Side-chain changes in a minibinder against a MarR family regulator

The target, a MarR family winged helix-turn-helix transcriptional regulator from Pseudomonadota: MGEFDVLAALRRKGPPYQLSPNQLQSMVLISSGALTNRINRLEEAALVTRSPDPEDRRGVIVTLTDKGLAVIEDAVVHHLAAEAELIETLDAEERAQLAGLLKKLLQAHED

The starting binder, 66 residues long: SIDEIIFRIHILYLLVEFFLSGDDSPKAQDKYFMKTNILRRAIAEGLSLETVREALRKVDDAFDNQ

A model of the two together, with the target as the first chain:
């Protein structure tokens, strides 16, 4: 579950699907140690690779592999299918009304 | 806590809005997934509303600049 946010961030970047760990950390809400562990697991699964950062002699660049791209695309399809089944209880008018009410609650709490 | 309730309401709002929009493009899917993952983690780790709001703003900025 958590490793999908790293894969999604890389996919959003677009080809060549590369981000530094600092860029990844700014997009995923976790500690640097937790991010390192996630990148390690993703690399072990061949979903990402690491390479030296030419602009930072101690840094690395994380790149999404073709396998990693397929995994995140598949995971998104499965999650959306489950959520679509849930939301089908409501028609479009009911969805619009619910969205409006939820937004009203969120805005009241924000100030 | 009230923050956890707010995060759950926010997740539901994003879910309803995503399916109401009809936009299932990779960009829309990724934005939706990143924002809801931030909220789910905030619930699991007890993160403050201010921290979450900043993270969500960064996601919005990243997608609005494309």
């Amino acid at each position: 579950m958590g490793e999908f946010d790293v894969l999604a961030a890389l996919r959003r970047k677009g080809p060549p699907y590369q981000l530094s760990p600092n860029q990844l950390q700014s997009m995923v809400l976790i500690s640097s140690g937790a991010l390192t562990n996630r990148i390690n697991r993703l690399e072990e699964a061949a979903l990402v690779t690491r390479s030296p950062d030419p602009e930072d002699r101690r840094g690395v660049i994380v790149t999404l592999t073709d396998k990693g791209l397929a995994v995140i695309e598949d995971a998104v399809v499965h999650h959306l299918a489950a959520e679509a089944e849930l939301i089908e209880t409501l028609d479009a008018e009911e969805r619009a009304q619910l969205a409006g009410l939820l937004k009203k609650l969120l805005q009241a709490h924000e100030d | 806590s009230i923050d956890e309730i707010i995060f759950r309401i926010h997740i539901l709002y994003l879910l309803v809005e995503f399916f109401l929009s009809g936009d299932d493009s990779p960009k829309a899917q990724d934005k939706y997934f990143m924002k809801t993952n931030i909220l789910r983690r905030a619930i699991a780790e007890g993160l403050s509303l201010e921290t979450v709001r900043e993270a969500l703003r960064k996601v919005d900025d990243a997608f609005d600049n494309q």

The site was mostly helical. Binder helix 1 lay along a largely nonpolar stretch of the target from Glu83 to His109. Helix 2 faced target Val76 to Glu83 and the charged N-terminal helix, while helix 3 approached target Arg12 and Leu29. All structures and binding outcomes here were computed, and none was measured. Each mutant was built on, and compared with, the best design so far, called the current lead. Mutated residues always belong to the binder.

The first mutant combined Leu20→Ala and Lys27→Phe. Leu20, in helix 1, had rested on target Ala96, while Lys27, in helix 2, had no lasting contact. Following these mutations, predicted binding was essentially unaltered. Ala20 only grazed target Arg95 and Phe27 only grazed Arg12, suggesting that neither position carried much load.

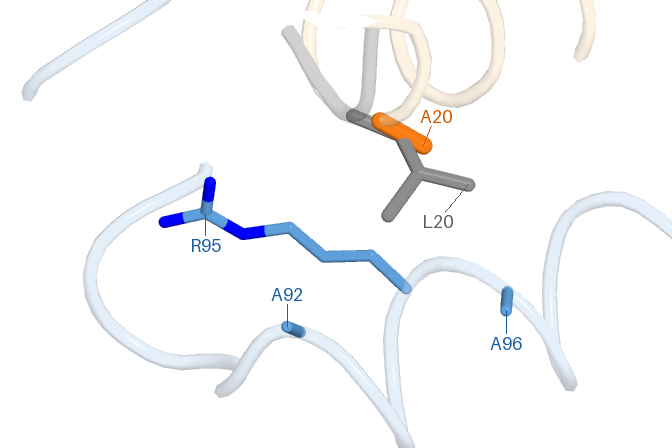
Leu20→Ala near target Ala92, Arg95 and Ala96, with the old side chain gray, the new one orange and target residues blue. The close-ups each come from a single predicted structure, whose polar contacts are dashed; only those that persist from model to model count as bonds in the text.

Ile6→Ser and Leu20→Val changed helix 1 residues that had touched target His109 and Ala96, respectively. This variant was predicted to bind about as well as the start, which remained the current lead. Ser6 still met His109 and Val20 leaned on target Arg95, so smaller side chains apparently sufficed at both ends of the helix.

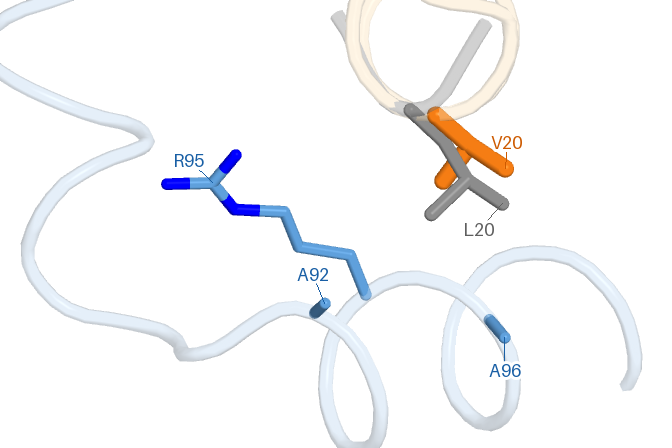
Leu20→Val beside target Ala92, Arg95 and Ala96.

Next came Met34→Lys and Ala62→Val. Met34, in helix 2, had lain against target Ala8, Ala9 and Met27, and the backbone of Ala62, in helix 3, had hydrogen-bonded to target Arg12. On this prediction, the pair would make binding far stronger, and the mutant became the current lead. Lys34 formed a salt bridge with target Asp5, despite the like charge of Arg12 nearby, and Val62 settled against Met27. Charge pairing and added nonpolar contact could both have helped.

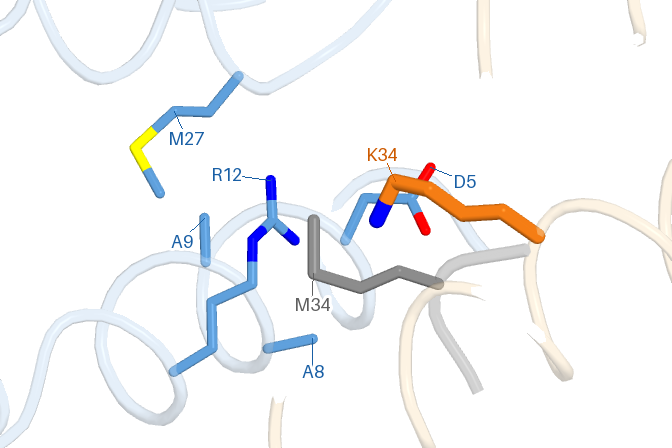
Met34→Lys among target Asp5, Ala8, Ala9, Arg12 and Met27.

Asp30→Asn and Lys34→Gln neutralized helix 2 residues that had formed salt bridges with target Arg12 and Asp5, respectively. The computed verdict was affinity-reducing. Asn30 hydrogen-bonded to target Arg11 and still touched Arg12, but Gln34 merely brushed Arg12 and Met27. Losing one or both ion pairs was the likely cost.

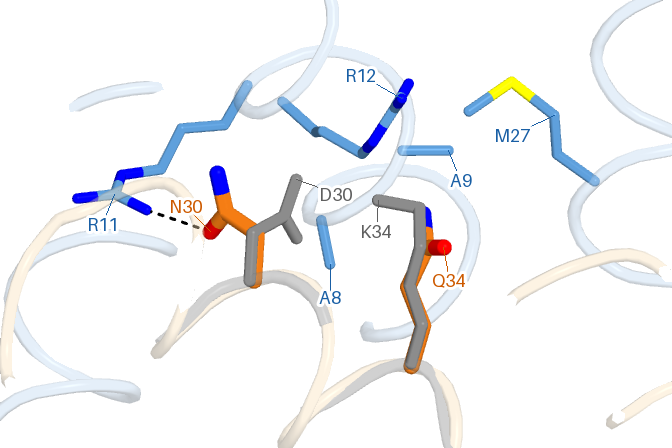
Asp30→Asn and Lys34→Gln near target Arg11, Arg12 and Met27, with the old binder laid onto the new pose.

Phe33→Glu and Arg40→Tyr also fell in helix 2. Phe33 had nestled among target Phe4, Val76, His79 and Leu80, and Arg40 had paired with target Glu83. Per the model, these mutations severely impaired recognition of the target. No reliable bound arrangement emerged, so new contacts could not be assigned. Burying a carboxylate among nonpolar groups and breaking a salt bridge were both plausible penalties.

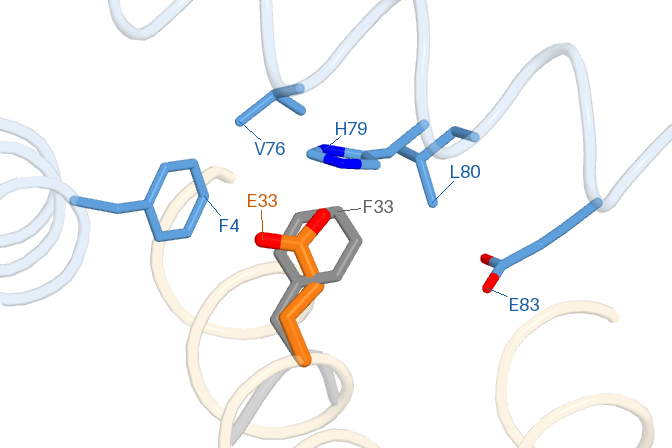
Phe33→Glu laid onto the earlier design's pose, near target Phe4, Val76, His79 and Leu80.

Asp30→Trp replaced the acid paired with target Arg12, and Gln66→Phe replaced the terminal residue, which had hydrogen-bonded to Arg12 and touched target Met27. In this binder, the pair reduced predicted binding. Trp30 spread over target Ala8, Arg12 and Met27, and Phe66 stayed on Met27. The added bulk apparently did not make up for the lost polar bonds.

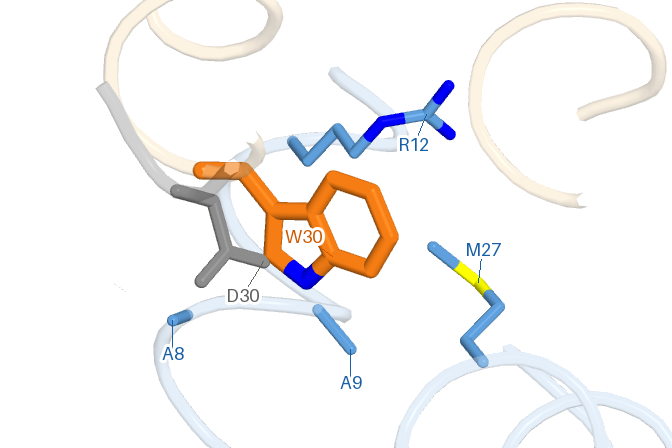
Asp30→Trp beside target Ala8, Ala9, Arg12 and Met27.

His10→Gln changed a helix 1 residue lying on target Leu106, and Phe33→Leu changed the ring that met target Phe4, Val76, His79 and Leu80. Following these mutations, modelled binding was enhanced, and this mutant became the current lead. Gln10 kept Leu106, while Leu33 kept all but Phe4. Binder Gln29 also reached target Val76, and Val62 reached target Leu29. Leucine may have let the binder seat more snugly, although neither mutation was tested alone.

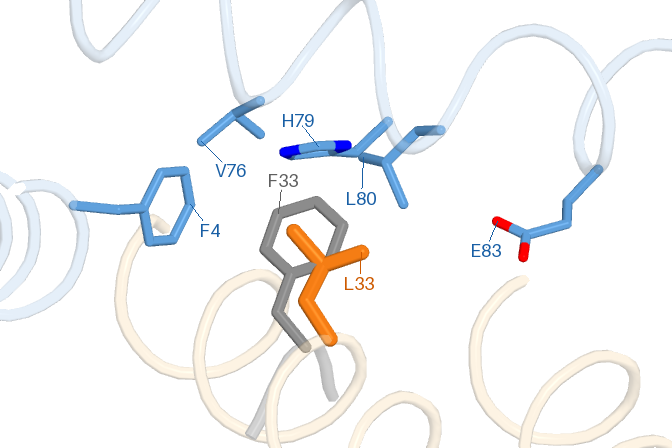
Phe33→Leu near target Phe4, Val76, His79 and Leu80.

Leu15→Ser was paired with Asn37→Ser. Leu15, in helix 1, had pressed against target Glu83 and Ile87, whereas Asn37, in helix 2, had scarcely reached target Met1. This variant was expected to bind less well. Ser15 hardly reached either former neighbor, and Ser37 made no stable contact. Losing leucine's nonpolar surface seemed the likelier cause.

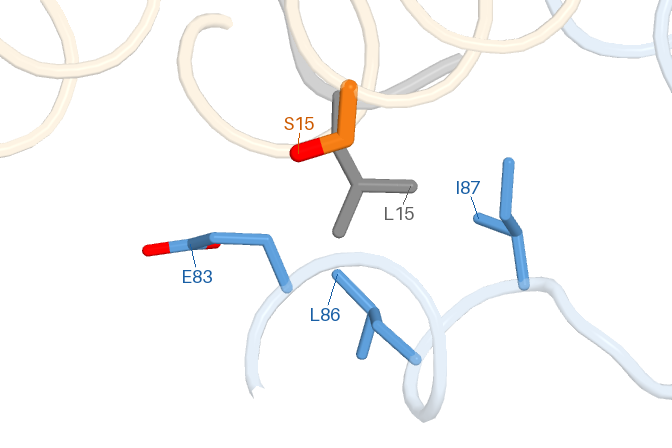
Leu15→Ser facing target Glu83, Leu86 and Ile87.

Glu4→Ala altered a helix 1 residue with no regular target partner, and Pro26→Val altered a helix 2 residue lying against target Arg11 and Arg12. On this prediction, binding would be weaker. Ala4 stayed clear of the target and Val26 still touched both arginines, but binder Gln29 lost its hydrogen bond to Arg11. Proline's rigid ring may have helped position this part of the helix.

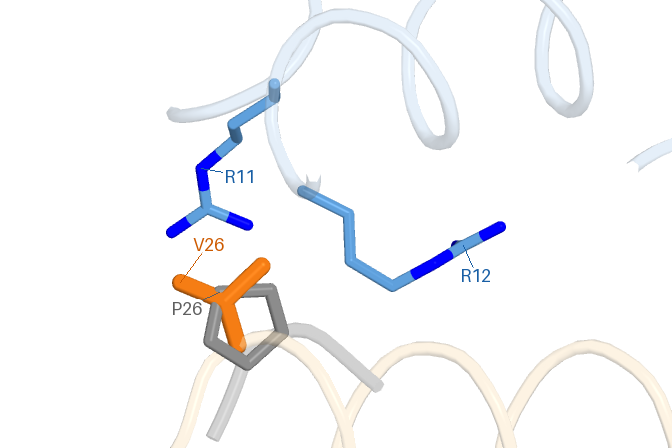
Pro26→Val against target Arg11 and Arg12.

Phe19→Tyr and Leu33→Ala followed. Phe19, in helix 1, had covered target Glu83, Ala84 and Ile87, and Leu33 had covered Val76, His79 and Leu80. The model marked the pair as strongly affinity-reducing. Tyr19 lost Glu83, and Ala33 retained only His79. Alanine probably left a gap, and the tyrosine hydroxyl may have suited its surroundings poorly.

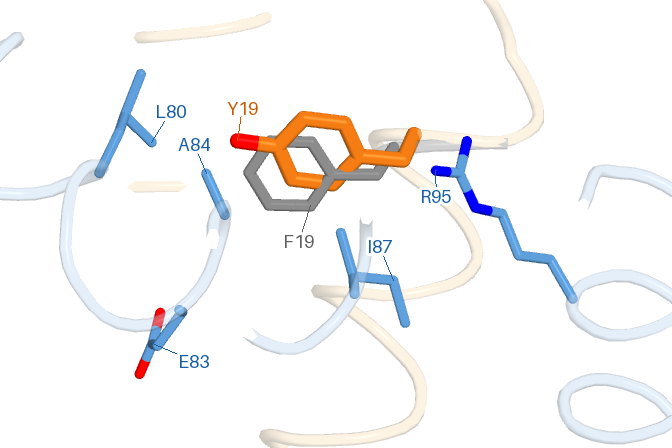
Phe19→Tyr near target Glu83, Ala84 and Ile87.

Arg8→His, in helix 1, and Ile38→Val, in helix 2, replaced residues that made no sustained contact with the target. Per the model, recognition was probably left intact. Neither new side chain engaged the target, which likely explained the tolerance. The current lead stayed in place.

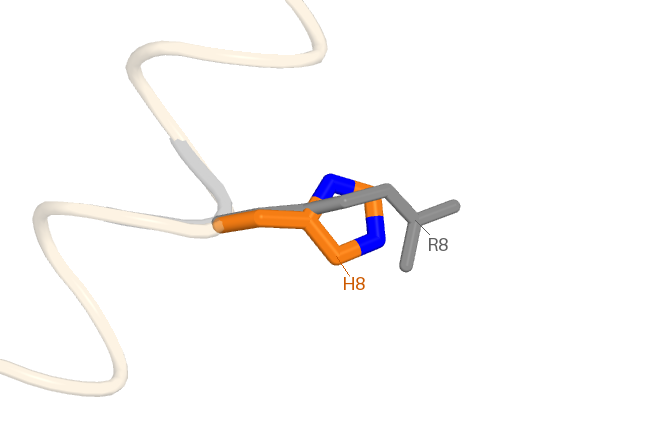
Arg8→His, with no target residue close enough to be drawn.

Asp30→Ser and Tyr32→Phe came next. In the current lead, Asp30 formed salt bridges with target Arg11 and Arg12, while Tyr32 touched target Leu80 and Glu83 and hydrogen-bonded to the latter. In this binder, the pair did not appreciably alter predicted binding and was not kept. Ser30 only skimmed target Ala8 and Arg12, and Phe32 preserved the packing without the hydrogen bond. The Asp30 salt bridges thus looked dispensable, which pointed toward Lys34 in the earlier loss with Asn30 and Gln34.

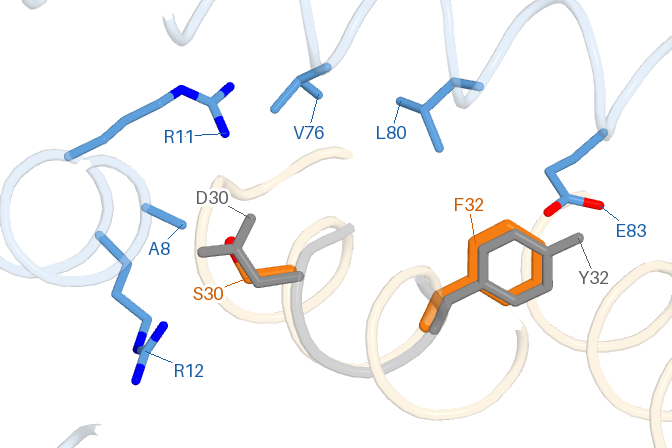
Asp30→Ser and Tyr32→Phe near target Ala8, Arg11, Arg12, Leu80 and Glu83.

Asp30→Tyr again replaced the partner of target Arg11 and Arg12, and Gln66→Lys replaced a residue resting on target Met27. Following these mutations, predicted binding was sharply reduced. Tyr30 lay across target Ala8, Arg11, Arg12 and Val76, and Lys66 lost hold of the target. Binder Pro26 left both arginines, and Gln29 lost its hydrogen bond. A large ring at position 30 may have displaced its neighbors, though both aromatic substitutions there came with a change at position 66.

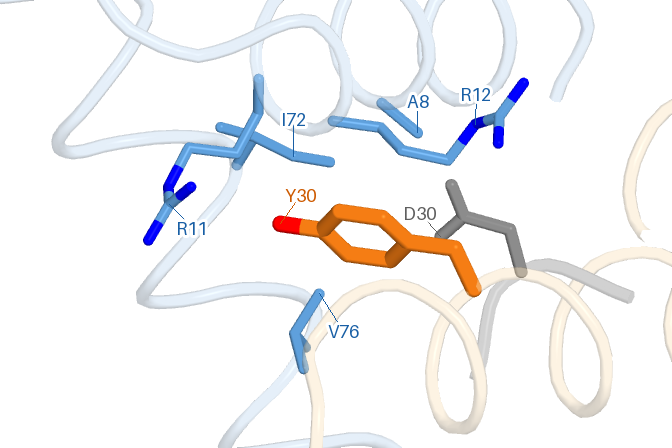
Asp30→Tyr among target Ala8, Arg11, Arg12 and Val76.

Gln10→His restored the original residue opposite target Leu106, and Val62→Ile enlarged the side chain on target Met27 and Leu29. This variant was predicted to bind about the same and was not carried forward. Both positions kept their partners. The tolerance of histidine suggested that Leu33, more than Gln10, had driven their joint gain.

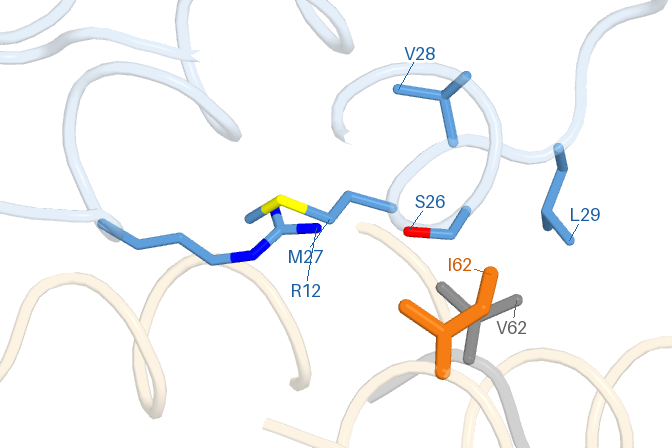
Val62→Ile beside target Met27 and Leu29.

Pro26→Val, at the contact with target Arg11 and Arg12, was then combined with Val62→Ile, at the contact with target Met27 and Leu29. On this prediction, the pair would weaken binding. Both new residues kept those neighbors, but the hydrogen bond from binder Gln29 to Arg11 disappeared again. Since Ile62 had just been tolerated, Val26 was the likelier cause.

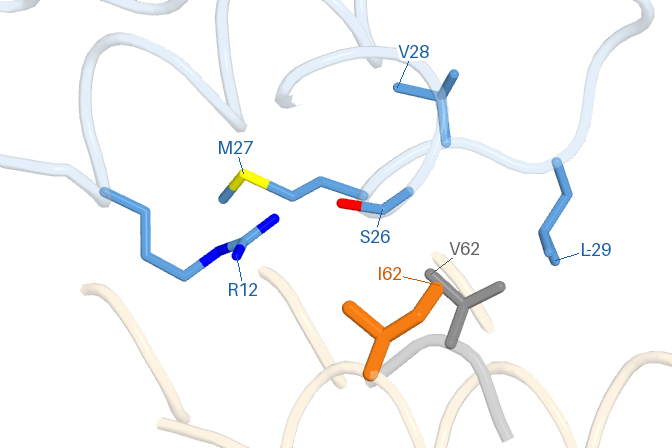
Val62→Ile near target Arg12, Met27 and Leu29.

Ile9→Leu changed a helix 1 residue touching target Leu102 and Leu106, and Pro26→Gln replaced the proline against target Arg11 and Arg12. The computed assessment was affinity-reducing. Leu9 traded its partners for target Leu105, Gln26 kept only Arg11, and the Gln29 hydrogen bond was lost. Either mutation could have contributed, but the result fitted a preference for proline at position 26.

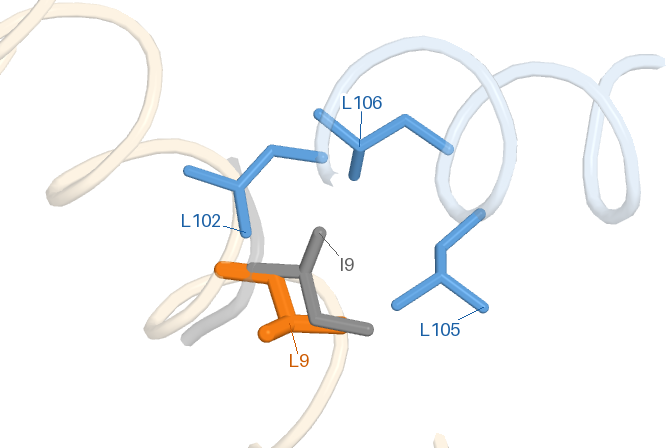
Ile9→Leu facing target Leu102, Leu105 and Leu106.

Ile2→Val shortened a helix 1 residue at the fringe of target His109, and Leu33→Ala shortened the one on target Val76, His79 and Leu80. Per the model, these mutations impaired recognition. Val2 remained marginal, and Ala33 scarcely reached even His79, so an unfilled patch was the probable cause. The drop was smaller than with Tyr19 and Ala33, hinting that tyrosine had carried its own cost.

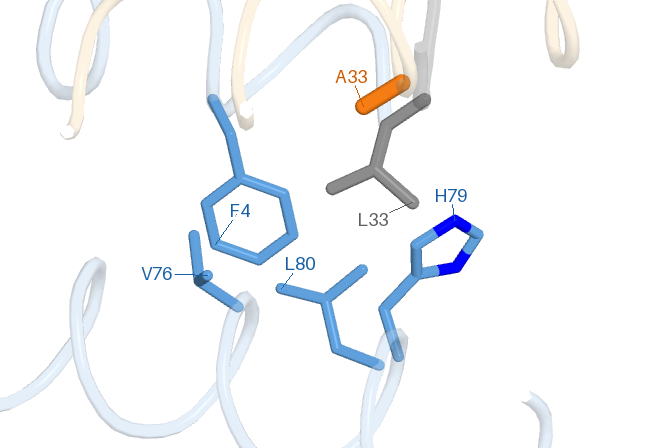
Leu33→Ala near target Phe4, Val76, His79 and Leu80.

The best design overall carried His10→Gln, Phe33→Leu, Met34→Lys and Ala62→Val. It had a confidently modelled interface and was predicted to bind far better than the start.

Its sequence was: SIDEIIFRIQILYLLVEFFLSGDDSPKAQDKYLKKTNILRRAIAEGLSLETVREALRKVDDVFDNQ

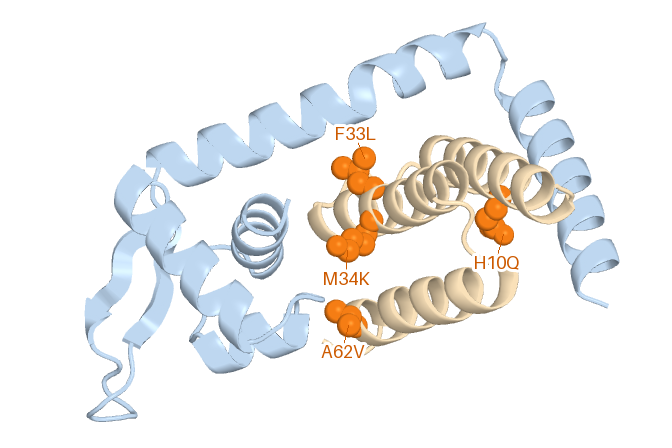
The final complex, with the target pale blue, the binder pale orange and side chains that differ from the start as orange spheres.

Taken together, the predictions favored a broad hydrophobic contact with polar support. Binder Ile9, Leu12, Tyr13 and Val16 covered the target's Arg95 to Leu106 stretch, although only Ile9 among them was varied. Near target Ile87, leucine at binder position 15 and phenylalanine at 19 were preferred. Position 33 did best with leucine against target Val76, His79 and Leu80. The charged face favored Lys34 opposite target Asp5, Pro26 against Arg11 and Arg12, and a small residue such as aspartate or serine at 30. Valine or isoleucine at 62 suited target Met27 and Leu29.

With mutations always paired, individual assignments remained inferences. The predictions argued against alanine or glutamate at binder position 33, serine at 15, aromatic bulk at 30, replacing Pro26, and probably removing the charge at 34 or 40. Positions 6, 8, 10, 20, 27 and 38 appeared to leave the most freedom.